The surface this binder covers belongs to a bacterial GNAT family acetyltransferase. At its center is a helix that presents a glutamate and a serine toward one end, a low hydrophobic patch in the middle and a histidine toward the other end. Loops and a short stretch of strand form the rim. The binder is a 63-residue minibinder that meets this surface with three strands and a helix. Every structure here is computed, and every verdict on binding comes from those structures rather than from a measurement.

Target sequence: MDIREAIAADRESAVALWHAAGLVADHNPPGADFDRAVASPQSAVLLGEIAGALAASCMVGDDGHRGWVYYVSADPSRPREGLGRQIMDAAAKWLKDRGCRKAMLMVRPTNTKVLGFYEGIEWEAEERSIFVKWLHPKFPDSQDT

Starting binder: MKIELKKITMYQSDGEVYAMIRLDVDGETRLFGAAVPASEVESPTEAALKLYLKALKKAREEQ

The predicted pose of the binder on its target:
Amino acid sequence: MDIREAIAADRESAVALWHAAGLVADHNPPGADFDRAVASPQSAVLLGEIAGALAASCMVGDDGHRGWVYYVSADPSRPREGLGRQIMDAAAKWLKDRGCRKAMLMVRPTNTKVLGFYEGIEWEAEERSIFVKWLHPKFPDSQDT
Amino acid sequence: MKIELKKITMYQSDGEVYAMIRLDVDGETRLFGAAVPASEVESPTEAALKLYLKALKKAREEQ
């Protein structure tokens, strides 16, 4: 799988793949996330291609303390081809090459398939409480989610 | 060049309709992504057609 950084023209393909992998929450603006990630020298969207065809993607960023990985996606019709491992290795390399010492991501504790995936590629689980504050309304008319 | 539509799955978020489109191009399966503003389509059928045509254009440009 060939890895490259996305450019603006890749927006539709990357965001469509993030949707197909089930990684877009209703309150997130994935297009705006893509645009911000591509525009900053501290972040990128990575694309994995096989023979020029889209196969995987993720978003990476360094906040000055930690590296973070979001939207980890692989072609859902290509299970068990190592695509998830390859895009995660590319994310770790991208961050390491920029001096990042630790890369992190978040997984809901109820998502046992995804937890098993990260353990299977030798990422370590750490127990932490995550505290959030909504800085803009989540949804004007929605119930708590 | 022979192109066959195998699957199209559509998603709506943030005022856009996104699609993952699976095409066979000369017998080799390829995955394409595309989007169209939700305001520019009046039905799921119109959205699917526009999104498929965008994927078809990309497939031809990659040859």

In the starting model, the binder's Tyr11, Tyr18 and Met20 together cover the target's Val15, Ala16, Leu17, His19 and Ala20. Binder Lys54 and Lys58 form salt bridges with target Glu12, and binder Arg22 forms another with target Asp75. Each mutant is made from the best design so far, called the parent, and compared with it.

The first mutant, A35V, is predicted to bind the target more loosely than the parent. Ala35, on the binder's third strand, rests against target Glu12. With valine there, the model finds no reliable placement for the binder, which suggests that a branched side chain crowds the spot.

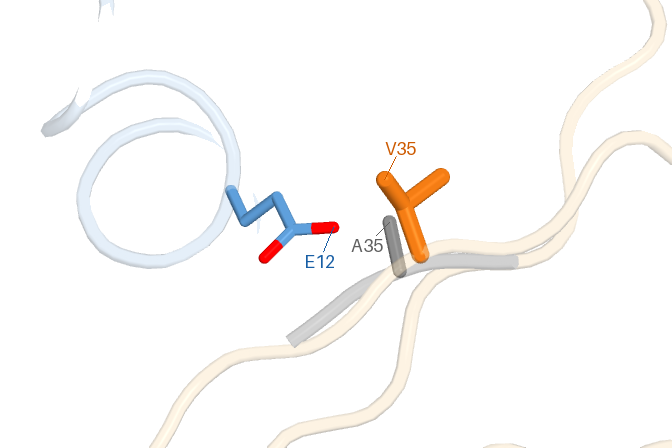
A35V beside target Glu12, with the old side chain in gray, the new one in orange and the target in blue. In every panel, a dashed line is a polar contact in that particular model; only those that persist from model to model count as bonds in the text.

Grafting S13E onto the parent greatly loosens its predicted grip. The binder's Ser13, on the first strand, hydrogen-bonds to target His19, whereas the glutamate version has no convincing docked arrangement. A long, charged side chain may be a poor substitute for a compact hydroxyl.

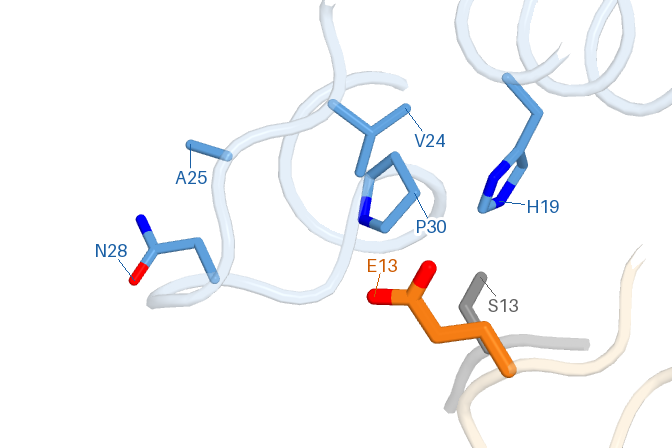
S13E among the target's His19, Val24, Ala25, Asn28 and Pro30.

With S13K in place, the binder is expected to underperform the parent. Lysine also removes the hydroxyl that bonds to target His19 and leaves the docking uncertain. Since both charges fare badly, length is a plausible shared problem.

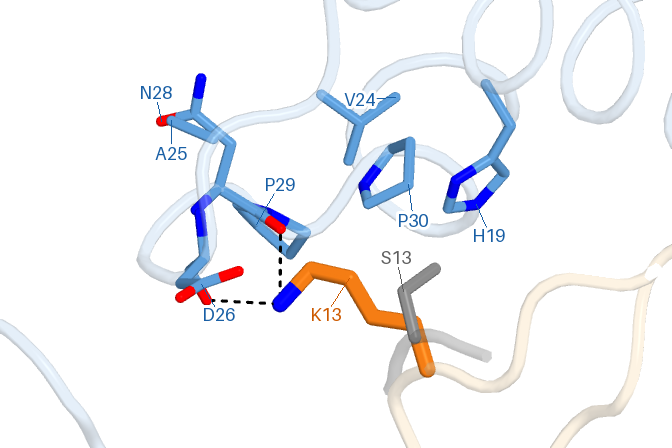
S13K with target His19 and nearby residues, including Asp26 and Pro30.

Following A19M, the modelled complex is far less stable. Ala19, on the binder's second strand, only grazes target Ala16, yet the methionine mutant cannot be placed with confidence. So faint a contact does not explain the loss, though extra bulk might disturb the binder's own packing.

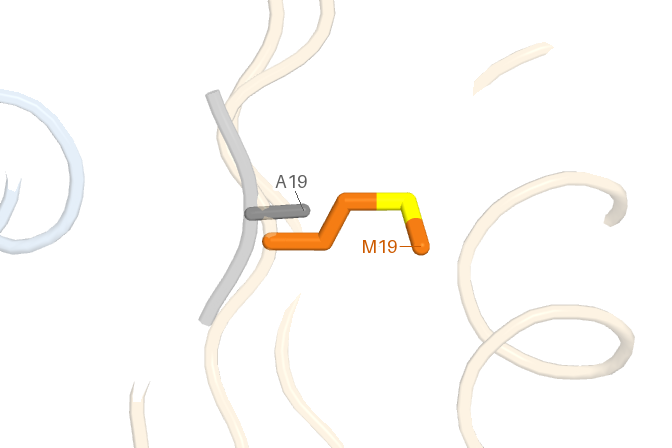
A19M, with no target residue near enough to be drawn.

L31S is roughly neutral for predicted affinity, so the parent stays. On the binder's third strand, Leu31 leans against target Asp75, and serine replaces that packing with a hydrogen bond to the same residue. Elsewhere, binder Arg22 goes from bonding with target Ser77 to simply touching it, binder Arg30 leaves target Ala53, and binder Lys58 loses its salt bridge to target Glu12. The new bond may offset those losses.

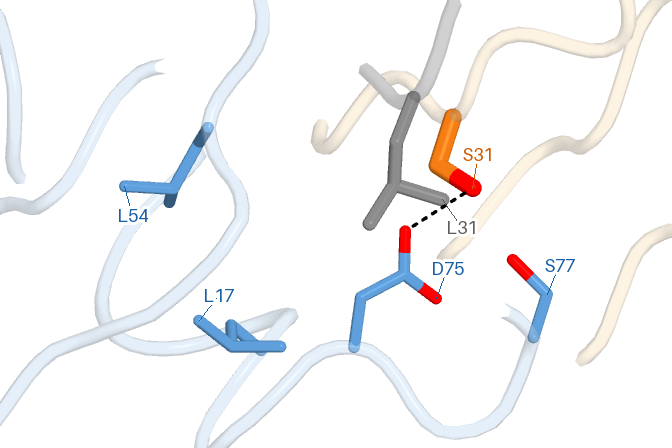
L31S with the target's Leu17, Leu54, Asp75 and Ser77.

As for A19Q, it is predicted to bind far more loosely. Where alanine brushes target Ala16, glutamine leaves no dependable model of the complex. A polar and a hydrophobic replacement have now fared alike, which points to size as the likely difficulty.

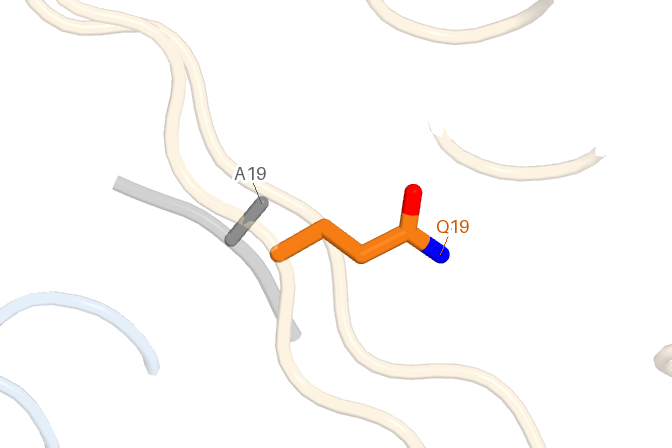
A19Q laid onto the parent's pose, with no target residue close enough to show.

Introducing E62D leaves the parent's computed grip about unchanged, and the edit is not kept. Glu62, on the binder's helix, makes only glancing contact with target Gly52, and the shorter aspartate does the same.

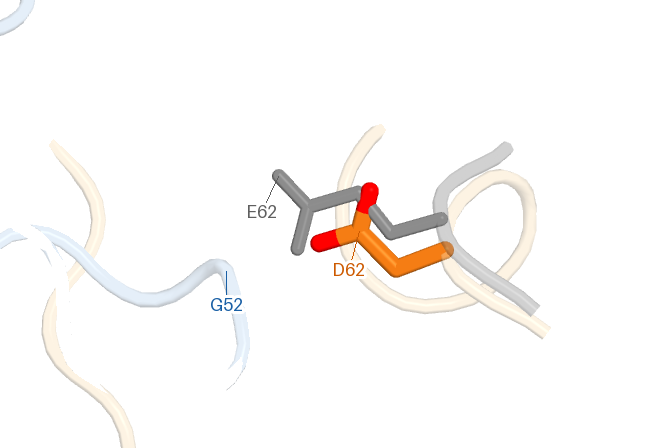
E62D next to target Gly52.

With S13N in place, the binder falls short of the parent in the prediction. Asparagine can make hydrogen bonds, but exchanging it for the serine that bonds to target His19 leaves the binder without a clear position. Even a modest, uncharged enlargement seems unwelcome.

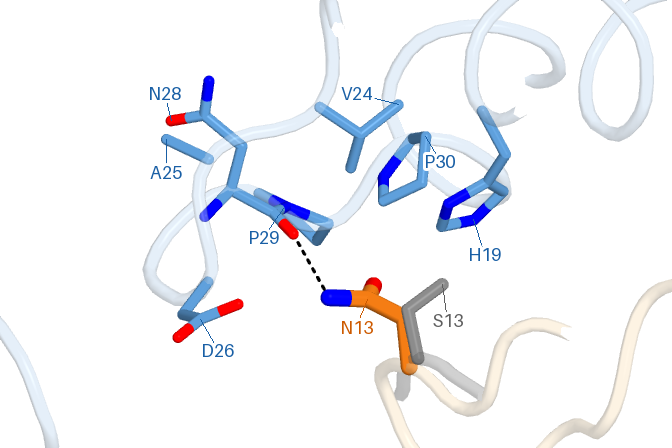
S13N with target His19 and neighbors including Asp26, Asn28 and Pro30.

Following E62Q, the complex is predicted to be more stable, and this mutant becomes the parent. Where glutamate hardly reaches target Gly52, glutamine hydrogen-bonds to its backbone. An amide can donate a hydrogen bond to a backbone carbonyl and a charged carboxylate cannot, which would explain why neither acid makes this link.

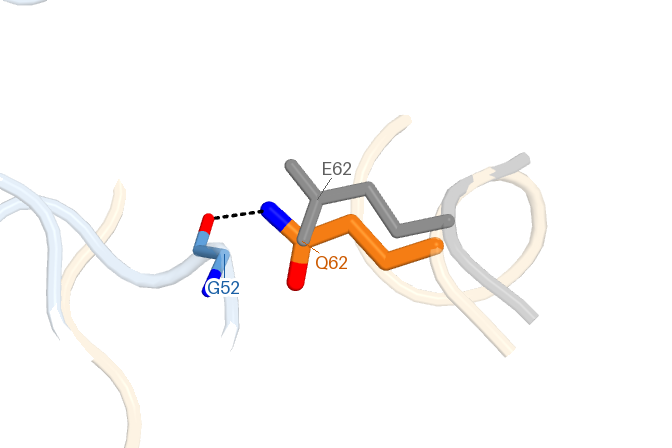
E62Q next to target Gly52.

S13N, now tried on the parent carrying E62Q, reduces predicted affinity. In this parent, binder Ser13 bonds to target His19 and sits against target Pro30. Asparagine touches both, but its hydrogen bond goes to the backbone of target Asp26. Binder Glu16 gains a salt bridge with target Arg11, while binder Tyr18 loses its packing against target Glu12 and binder Gln62 loses its bond to target Gly52. Accommodating the larger residue may shift the whole binder.

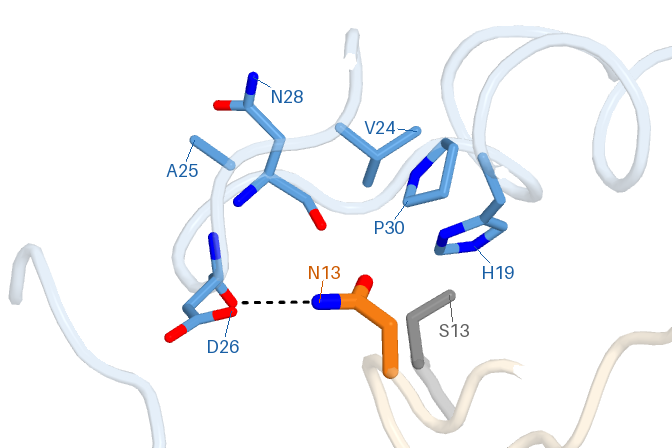
S13N on the E62Q parent, with target residues including His19, Asp26 and Pro30.

The A35S mutant is predicted to bind more tightly, making E62Q/A35S the parent. Alanine merely rests on target Glu12, whereas serine hydrogen-bonds to it through both backbone and side chain. Serine seems to offer the glutamate a polar partner while staying small enough for a place that valine does not suit.

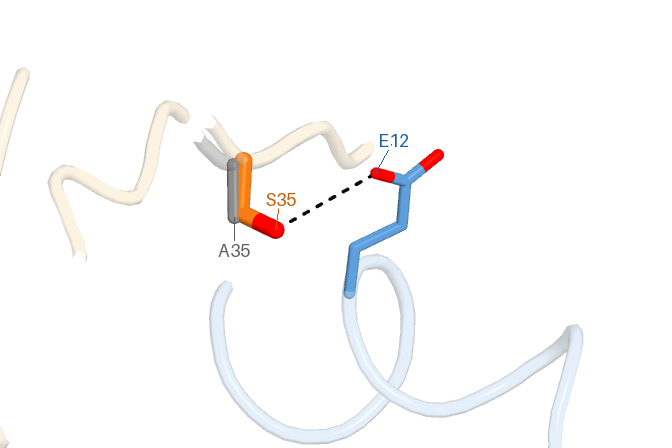
A35S beside target Glu12.

Putting Q62E into the parent sharply loosens its modelled grip. The hydrogen bond to the backbone of target Gly52 gives way to a faint touch. This reversal shows that the glutamine still matters with A35S present, and it stays.

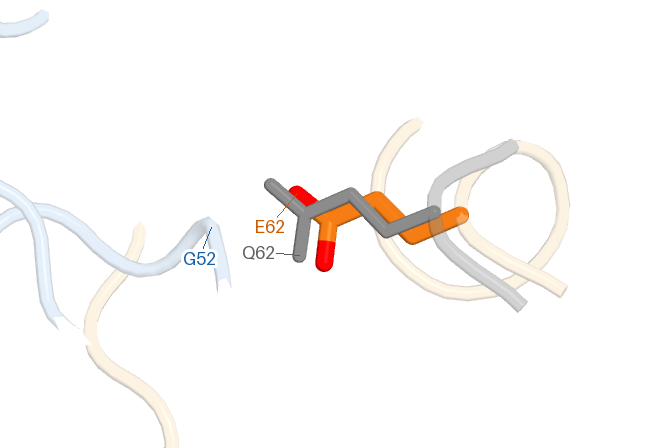
Q62E next to target Gly52.

With L31F in place, the binder is expected to bind less well than the parent. Leucine lies against target Asp75, but phenylalanine scarcely meets it. Binder Met20 also loses contact with target Leu17, and binder Arg30 loses both its bond to the backbone of target Ala51 and its packing against target Ala53. Since the smaller serine was tolerated earlier, the rigid ring may be pushing neighboring contacts apart.

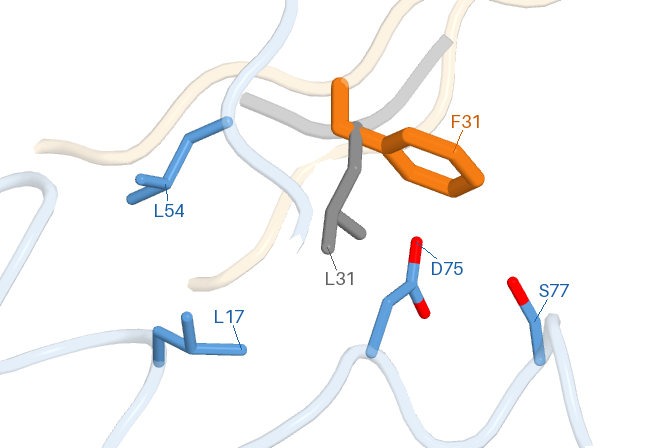
L31F with the target's Leu17, Leu54, Asp75 and Ser77.

Following S35D, the computed complex is much less stable. The serine that bonds to target Glu12 is gone, and no trustworthy docking emerges. Aspartate would bring both extra bulk and a negative charge close to that glutamate, a likely source of repulsion.

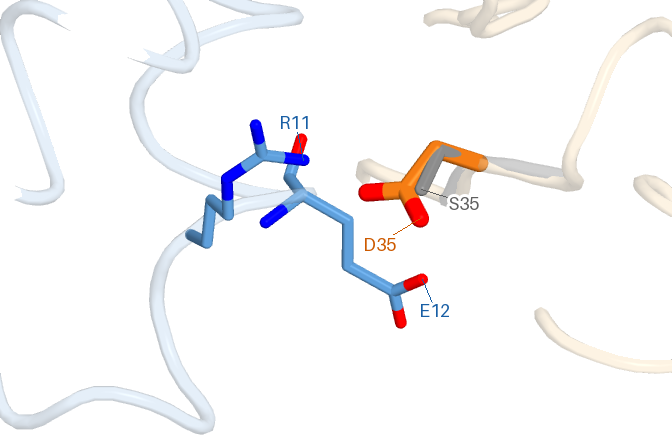
S35D laid onto the parent's pose, with target Arg11 and Glu12.

S35T causes a large drop in predicted affinity. Threonine keeps a hydroxyl that could in principle bond to target Glu12 as serine's does, yet the model cannot settle on a complex. Like valine, threonine branches right next to the backbone, so the added methyl group probably does not fit.

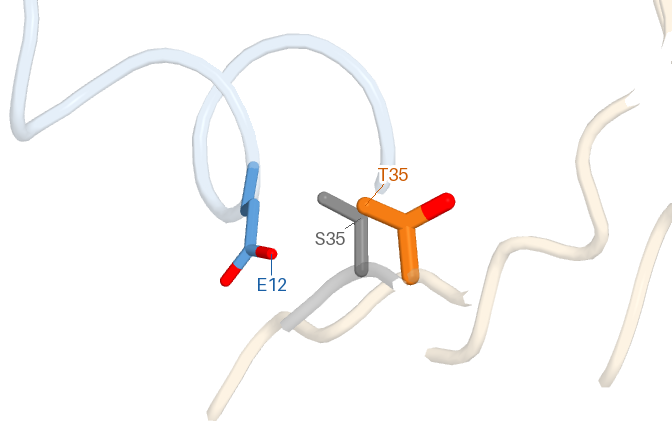
S35T beside target Glu12.

As for T29S, it is predicted to bind more tightly, and it joins E62Q/A35S in the parent. Thr29, on the binder's third strand, just skims target Arg78, and serine has no consistent target contact. Binder Asp14 loses a bond to the backbone of target Ala32, and binder Ser35 loses its side-chain bond to target Glu12 while keeping the backbone one. These contacts do not explain the gain.

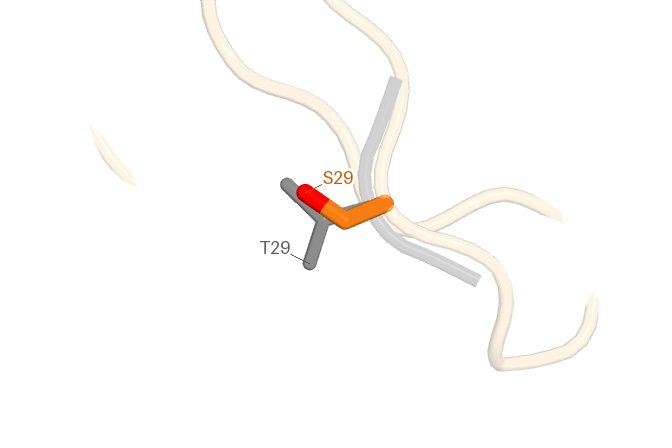
T29S, with no target residue near enough to appear.

Grafting G33S onto the parent greatly weakens its predicted hold. Gly33, on the binder's third strand, lightly touches the target's Glu12, Ser13, Ala16 and Leu54, and the serine mutant has no well-defined placement. Glycine's lack of a side chain probably lets the strand lie this close to the target helix.

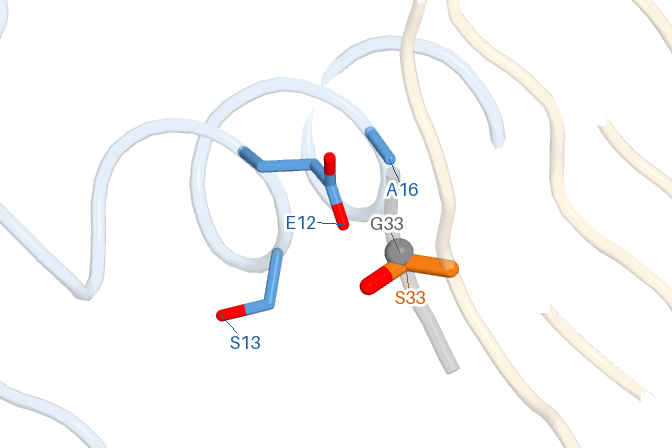
G33S facing the target's Glu12, Ser13 and Ala16.

The best design overall is T29S/A35S/E62Q, which is predicted to bind far better than the starting binder and has a confidently modelled interface.

Final binder: MKIELKKITMYQSDGEVYAMIRLDVDGESRLFGASVPASEVESPTEAALKLYLKALKKAREQQ

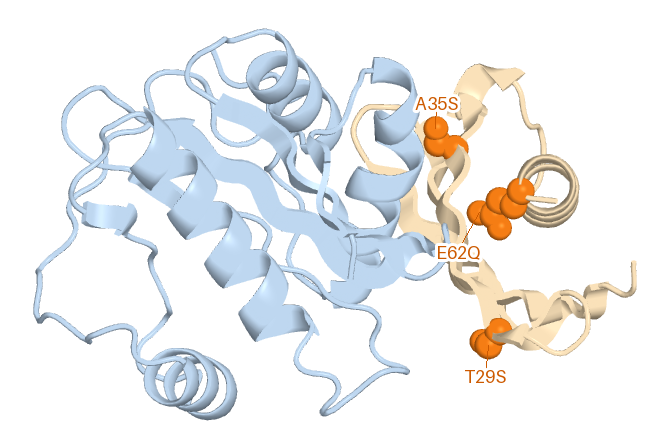
The whole final complex, with the target in pale blue, the binder in pale orange and the T29S/A35S/E62Q side chains as orange spheres.

Against this target, the predictions favor a binder that covers the central helix with aromatic and hydrophobic side chains, here Tyr11, Tyr18 and Met20, and meets the acids with positive ones. Binder Lys54 and Lys58 pair with target Glu12, and binder Arg22 pairs with target Asp75. None of these positions was edited, so their importance is inferred from the modelled contacts. Around the rim, the target's loops offer backbone hydrogen bonds: target Gly31 to binder Asp14, target Ala51 to binder Arg30, and target Gly52 to binder Gln62, where an amide is preferred to an acid.

At several places on the binder's strands, the predictions favor small residues: serine at 13 and 35, alanine at 19 and glycine at 33. Serine also beats threonine at 29, for reasons the contacts leave open, and position 31 accepts leucine or serine. The changes they argue against are a phenylalanine at 31, a negative charge at 62, and larger side chains at 13, 19, 33 or 35, down to a single methyl group added to the binder's Ser35.